Scientist: A phenylalanine sits on one helix of this site, among other aromatic side chains. The target is an N-acetyltransferase from Gammaproteobacteria: MIRPYHPTDSDALLDLWLRASLQAHDFVPETFWYEQLPAMRELYLPQAETLVLEEQGQVLGFASLHEQRLAALFVSPDAQGRGLGSQLLDETKRRRNRLELGVYRANTRAVAFYRAGGFVTLDETRDPHTGQPELTMCWSRQ

The starting design is a 74-residue minibinder: MKSKIEVFLELQRAMIGLFEELLEEGVDPEELRKEGKAEFKGYEDNLEVRIYFKDRTFIFEFKDGELEVKYEEN

The two are predicted to dock like this:
């Protein structure tokens, strides 16, 4: 079931975000993620439009929108490979006529996921601080 | 004018990009994960993040709508 975020979801959602981030970026210092928790709880969650995917009271994924931007899409590491990411993405499309996101080119799995979801690359730039190529991808309702 | 969410997301991306750049320089991923440190110093009008690894310090500042990155050694 996909439903709107409610403040009582914050602990479960942030736990999922933390676990998914630590697993996906296992070279990143752990303090980087832990130090972001106050901002996620107090800045991000109150201002983003967040959709929660749950089964039997357990949060298994979420997606966040801010204006026309898909700011986040996460699926629990324990629930991947079940099409939950695509279900979340489809729900975000029901809420916007256009979605935009940034993703590093090196993240080929995410790029492939969004392309399969109907996103196209609008632009590729190099991050002026890191030199890493980043794609701007967009989806628009026809 | 960027929202606080957009600033937060831009800083997050830039810092992840820094970690990836360090890997490209040949830094050991496990050493980076275990010995790297991040410190967030958030203020009403200014957000600063410091990344420490060995004798290197990277300082990310968002001021007046622009992201600046500074490097220090020792």
């Amino acid at each position: 079931m996909i439903r709107p975020y409610h403040p009582t979801d914050s602990d479960a959602l942030l736990d999922l975000w933390l676990r998914a981030s630590l697993q996906a970026h296992d070279f990143v210092p752990e303090t980087f993620w832990y130090e972001q928790l106050p901002a996620m709880r107090e800045l991000y969650l109150p201002q983003a439009e967040t959709l929660v995917l749950e089964e039997q009271g357990q949060v298994l994924g979420f997606a966040s929108l801010h204006e026309q931007r898909l700011a986040a899409l996460f699926v629990s590491p324990d629930a991947q490979g079940r099409g939950l990411g695509s279900q979340l993405l489809d729900e975000t499309k029901r809420r916007r006529n256009r979605l935009e996101l940034g993703v590093y080119r090196a993240n080929t799995r995410a790029v492939a996921f969004y392309r399969a979801g109907g996103f196209v690359t609008l632009d590729e730039t190099r991050d002026p601080h890191t030199g890493q190529p980043e794609l701007t991808m967009c989806w628009s309702r026809q | 004018m960027k929202s606080k969410i957009e600033v937060f997301l831009e800083l997050q991306r830039a810092m992840i990009g820094l970690f990836e750049e360090l890997l490209e320089e040949g830094v050991d991923p496990e050493e980076l994960r275990k010995e790297g440190k991040a410190e967030f110093k958030g203020y009403e009008d200014n957000l600063e993040v410091r990344i420490y690894f060995k004798d290197r310090t990277f300082i990310f500042e968002f001021k007046d709508g622009e992201l600046e990155v500074k490097y220090e050694e020792n």

Colleague: That is the target's Phe32, which the binder's first helix and first strand both meet. Every structure and binding verdict here is computed, with nothing measured. Mutations are always in the binder, and each variant is compared with the incumbent, the best design so far.

Scientist: What does tyrosine in place of Phe19, on the first helix, do?

Colleague: It makes a poorer predicted binder. Either ring lies against the target's Phe27, Val28, Pro29 and Phe32, so the added hydroxyl may suit this greasy patch badly.

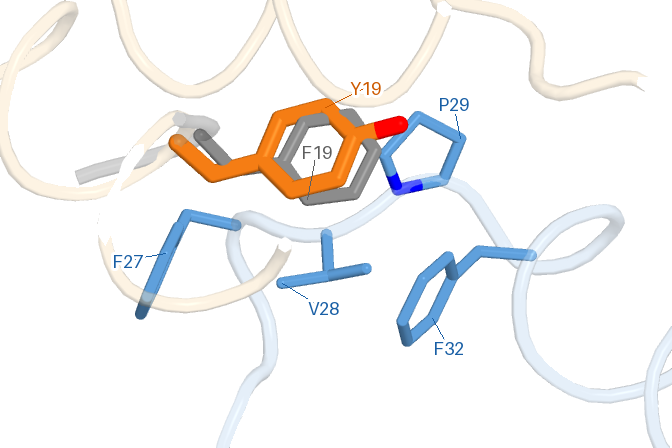
Tyrosine replacing Phe19 near target Phe27, Val28, Pro29 and Phe32, with the old side chain gray, the new orange and the target blue. Only one of the repeated predictions is pictured each time, with dashes for its possible hydrogen bonds; a bond that most other predictions lack is treated as absent in the text.

Scientist: And tyrosine in place of Phe40, on the first strand?

Colleague: A predicted loss. The ring keeps the target's Glu35 and Gln36 but leaves Phe32, perhaps shifting to accommodate its hydroxyl.

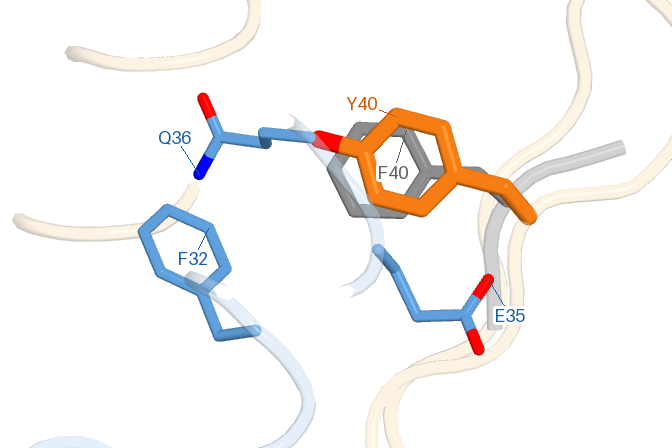
Tyrosine replacing Phe40, with target Phe32, Glu35 and Gln36.

Scientist: Phenylalanine in place of Leu18, on the first helix?

Colleague: That is a better predicted binder and becomes the incumbent. Leucine grazes the target's Thr130, while phenylalanine has no lasting partner, so any benefit is probably indirect.

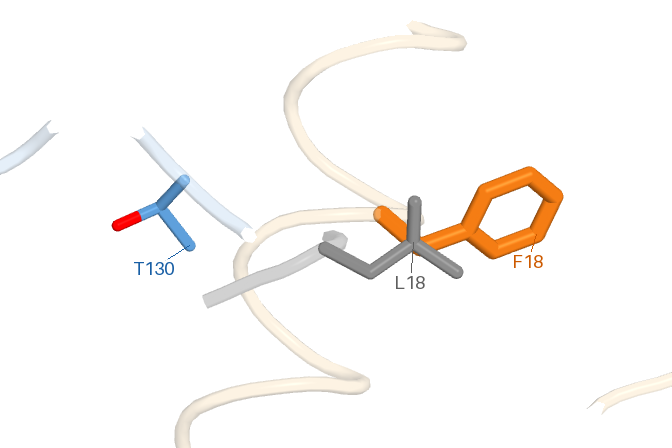
Phenylalanine replacing Leu18, with target Thr130.

Scientist: Valine in place of Met15, on the same helix?

Colleague: The prediction hardly moves, so methionine stays. Both touch the target's Phe32, suggesting that a long side chain is unnecessary.

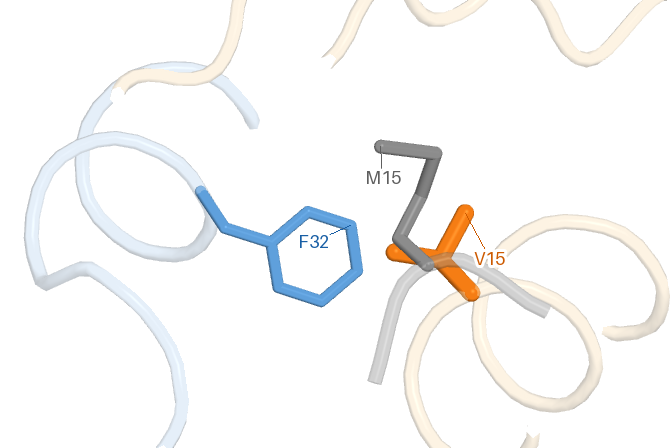
Valine replacing Met15, with target Phe32.

Scientist: How about the strands, with aspartate in place of Glu39 and lysine in place of Leu67?

Colleague: Predicted binding is about level, and neither is kept. Aspartate sits near the target's like-charged Glu35, which glutamate only brushed. Lysine loses leucine's contact and backbone hydrogen bond with the target's His129, but the binder's Glu68 gains a bond there, possibly compensating.

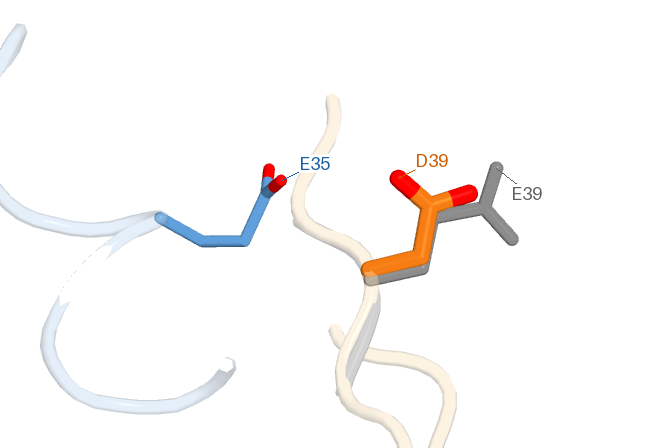
Aspartate replacing Glu39, with target Glu35.

Scientist: Threonine in place of Ile16, together with tyrosine in place of Phe19?

Colleague: A large predicted loss. Isoleucine met the target's His25 and phenylalanine the greasy patch, but this variant cannot be placed reliably. Tyrosine alone cost less, so making position 16 smaller and more polar probably adds to the damage.

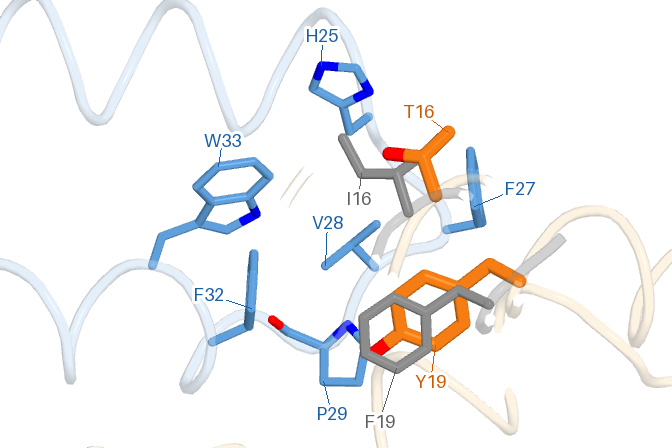
Threonine 16 and tyrosine 19 laid onto the earlier pose, with target His25, Phe27, Phe32 and Trp33.

Scientist: Threonine in place of Arg33, on the second helix?

Colleague: A much poorer predicted binder. Arginine lies along the target's Asp26 and Phe27, hydrogen-bonds to the Asp26 backbone and forms a salt bridge with the target's Glu30. Threonine touches Phe27 and Val28, but lacks the reach and charge that seem to suit this acidic stretch.

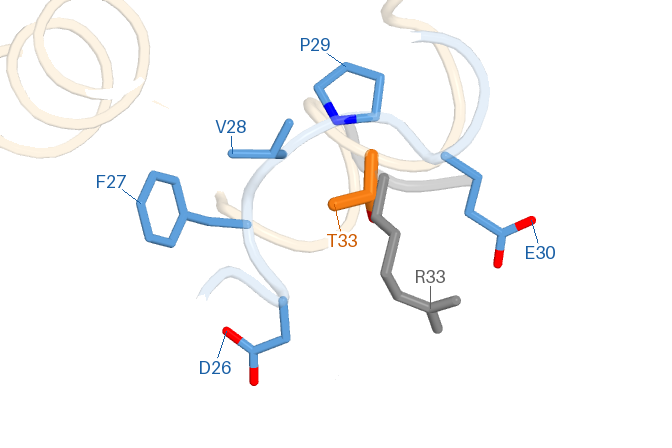
Threonine replacing Arg33, with target Asp26, Phe27, Val28 and Glu30.

Scientist: Threonine in place of Leu32, with asparagine in place of Arg33?

Colleague: The predicted loss is large. Leucine rested on the target's Pro29, which threonine only skims. Asparagine reaches Pro29 and bonds to the target's Glu30 backbone, but cannot form the salt bridge. Losing arginine may suffice to explain this, though the mutations aren't separated.

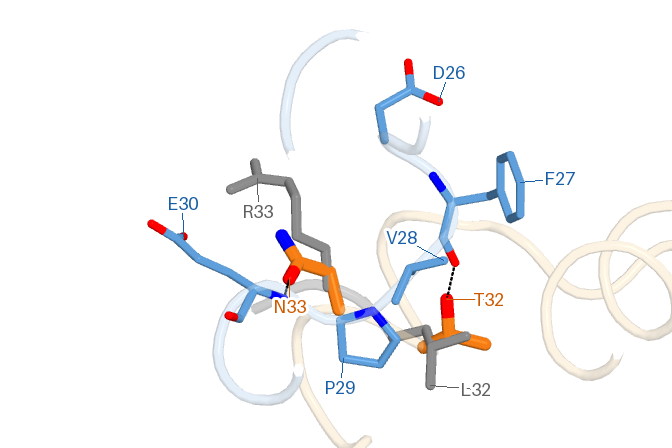
Threonine 32 and asparagine 33, with target Asp26, Phe27, Pro29 and Glu30.

Scientist: Threonine in place of Leu23 on the first helix, and methionine in place of Tyr43 in a loop?

Colleague: A predicted gain, and both carry forward. Threonine keeps leucine's contact with the target's Phe27, and neither residue at 43 has a steady partner. The binder's Arg33 gains contacts with the target's Val28 and Glu30 backbone, hinting at better seating, but neither mutation can take the credit alone.

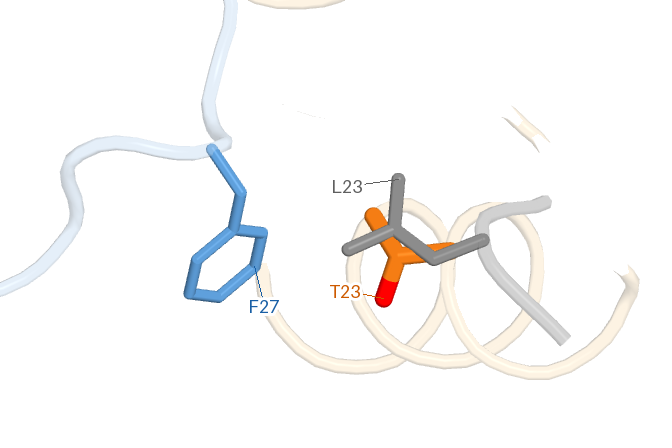
Threonine replacing Leu23, with target Phe27.

Scientist: Lysine in place of Gln12 on the first helix, plus arginine in place of Lys37 on the first strand?

Colleague: This is a far poorer predicted binder. Lysine 12 touches the target's Phe32 and Gln36 but loses glutamine's hydrogen bond to Gln36. Position 37 stays marginal beside the target's Pro29 and Thr31, so the lost bond and a charge among nonpolar groups are the likelier causes.

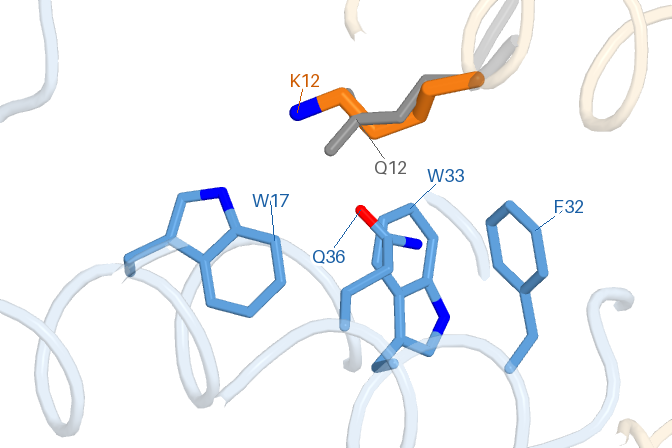
Lysine replacing Gln12, with target Trp17, Phe32, Trp33 and Gln36.

Scientist: Isoleucine in place of Lys4 and tryptophan in place of Glu20, both on the first helix?

Colleague: No real predicted change, so the incumbent stands. Isoleucine keeps the target's Gln47 and adds Leu43, while tryptophan meets the target's Phe27 as glutamate did. The extra nonpolar surface apparently buys little.

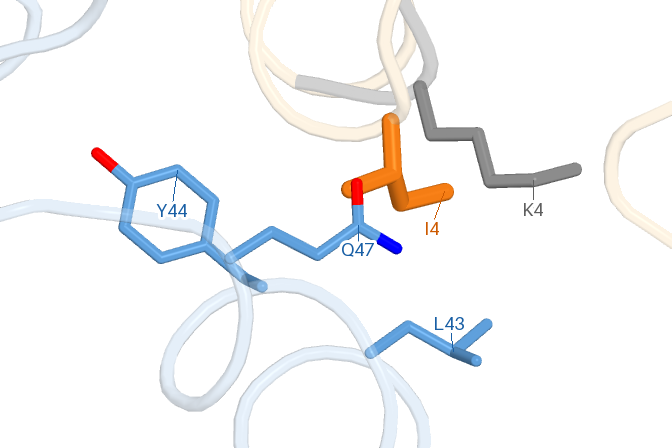
Isoleucine replacing Lys4, with target Leu43, Tyr44 and Gln47.

Scientist: Glycine in place of Ala14 on the first helix, and tyrosine in place of Gly36 in a loop?

Colleague: A heavy predicted loss. Tyrosine turns glancing contacts into a firm one with the target's Pro29 and a hydrogen bond to Thr31, while position 14 mostly loses the target's His129. Glycine may loosen the helix, or the loop may need its own glycine to turn.

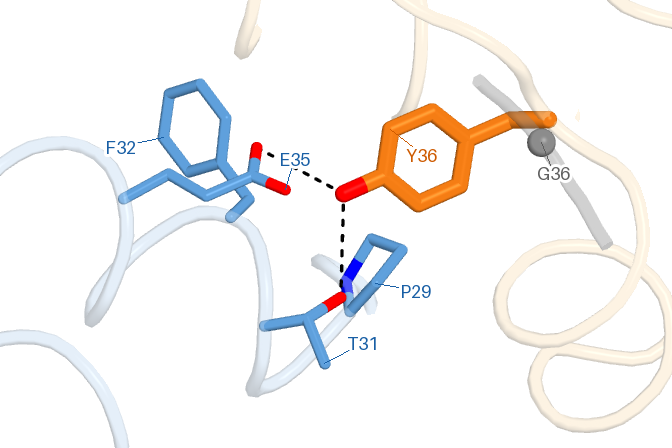
Tyrosine replacing Gly36, the old binder laid onto the new pose, with target Pro29, Thr31 and Phe32.

Scientist: Serine in place of Ile5, early in the first helix?

Colleague: It is a poorer predicted binder. Isoleucine spans the target's Tyr44, Gln47, Ala48 and His66. Small, polar serine retains only Tyr44, presumably leaving the pocket underfilled.

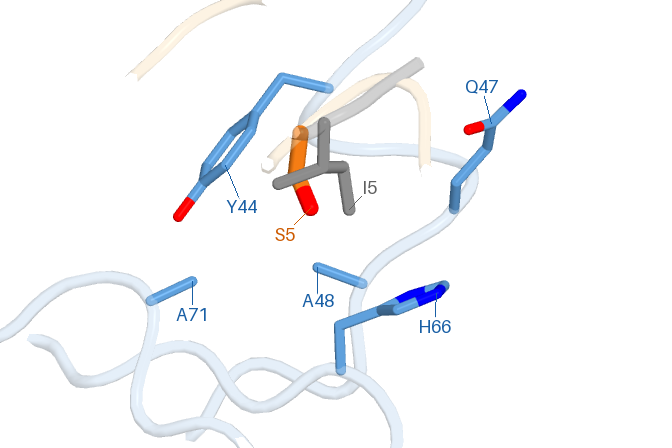
Serine replacing Ile5, with target Tyr44, Gln47, Ala48 and His66.

Scientist: Tyrosine in place of Lys4, with proline in place of Phe40?

Colleague: That brings a large predicted loss. Tyrosine trades the target's Gln47 for Ala39, Leu43 and Tyr44. Proline gives up the target's Phe32 and Gln36 and the backbone hydrogen bond to Glu35. Lacking an amide hydrogen and fitting strands poorly, it is the likelier cause.

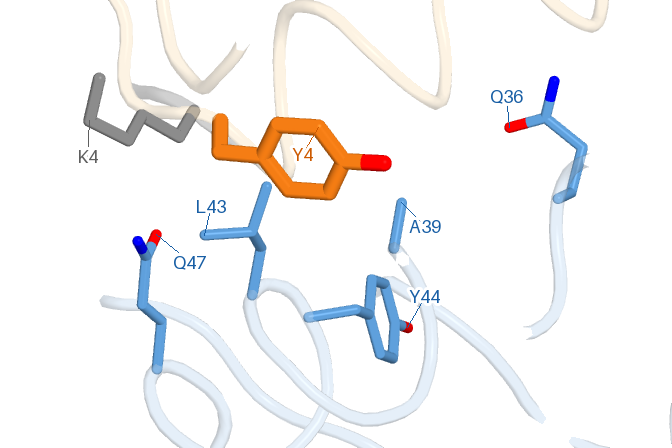
Tyrosine replacing Lys4, with target Ala39, Leu43, Tyr44 and Gln47.

Scientist: Tyrosine in place of Leu32 and isoleucine in place of Gly36?

Colleague: A much poorer predicted binder. Tyrosine keeps the target's Pro29 and adds Phe27, hydrogen-bonding to its backbone, and isoleucine reaches the target's Phe32. Those gains don't explain the result. As before, replacing the loop glycine may cause strain.

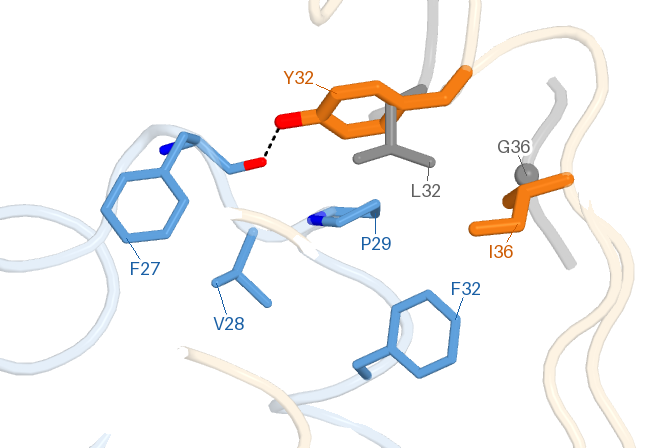
Tyrosine 32 and isoleucine 36, the old binder laid onto the new pose, with target Phe27, Pro29 and Phe32.

Scientist: Phenylalanine in place of Ile5, and serine in place of Met15?

Colleague: The pair gives a predicted gain and joins the incumbent. Phenylalanine keeps isoleucine's partners and also reaches the target's Ala71, while serine still touches the target's Phe32. A fuller pocket would fit the loss with serine at 5, although neither mutation is tested alone.

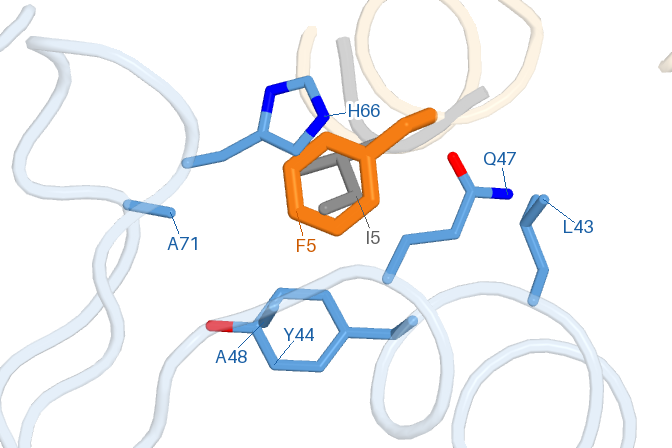
Phenylalanine replacing Ile5, with target Tyr44, Gln47, Ala48, His66 and Ala71.

Scientist: Lysine in place of Phe8, on the first helix?

Colleague: The predicted loss is severe. The ring nestles among the target's Gln36, Ala39, Met40, Leu43 and Tyr44, whereas lysine merely brushes Gln36 and Ala39. This largely nonpolar hollow probably disfavors a charge.

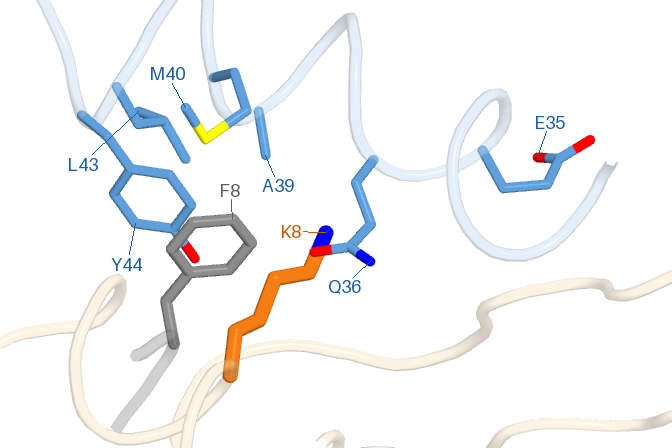
Lysine replacing Phe8, with target Gln36, Ala39, Met40, Leu43 and Tyr44.

Scientist: Lysine in place of Glu39?

Colleague: Predicted binding is essentially unchanged, and glutamate stays. Lysine makes fuller contact with the target's Glu35 but no salt bridge, so charge here seems to matter little.

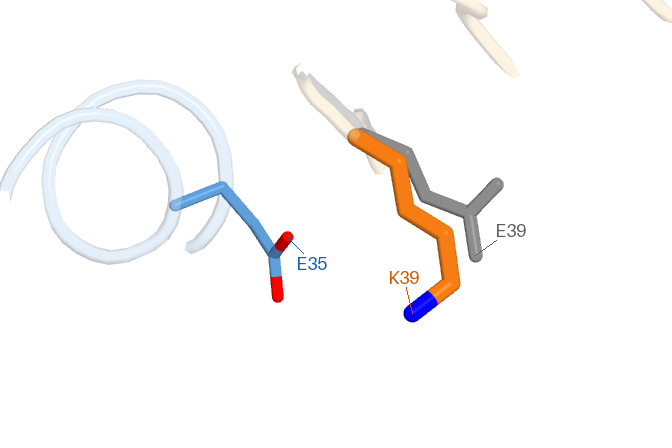
Lysine replacing Glu39, with target Glu35.

Scientist: Which design comes out best?

Colleague: The one carrying Phe5, Ser15, Phe18, Thr23 and Met43, a far better predicted binder than the start, with a confidently modelled interface: MKSKFEVFLELQRASIGFFEELTEEGVDPEELRKEGKAEFKGMEDNLEVRIYFKDRTFIFEFKDGELEVKYEEN

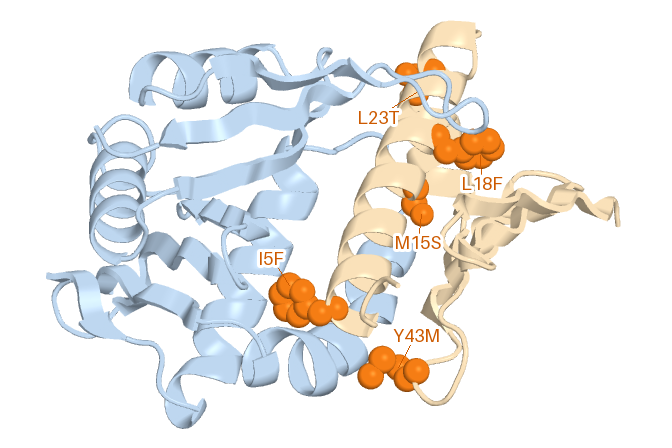
The final complex, target pale blue and binder pale orange, with changed side chains as orange spheres.

Scientist: So what does this target want from a binder?

Colleague: The predictions favor a first helix with large nonpolar side chains: Phe5 in the pocket by the target's Tyr44 and His66, Phe8 by its Met40 and Leu43, and Phe19 against its Phe27 and Phe32, probably supported by the binder's Ile16. The binder's Phe40 adds a ring from the strand. Among polar residues, they favor Arg33 along the target's Asp26 loop and, less certainly, Gln12 bonding to the target's Gln36. Binder positions 15, 23 and 39 appear tolerant.

They disfavor hydroxyls on rings 19 and 40, serine at 5, lysine at 8 and short neutral residues at 33. On evidence from paired mutations only, they also disfavor lysine at 12, proline at 40 and bulk in place of Gly36, even when it adds contacts.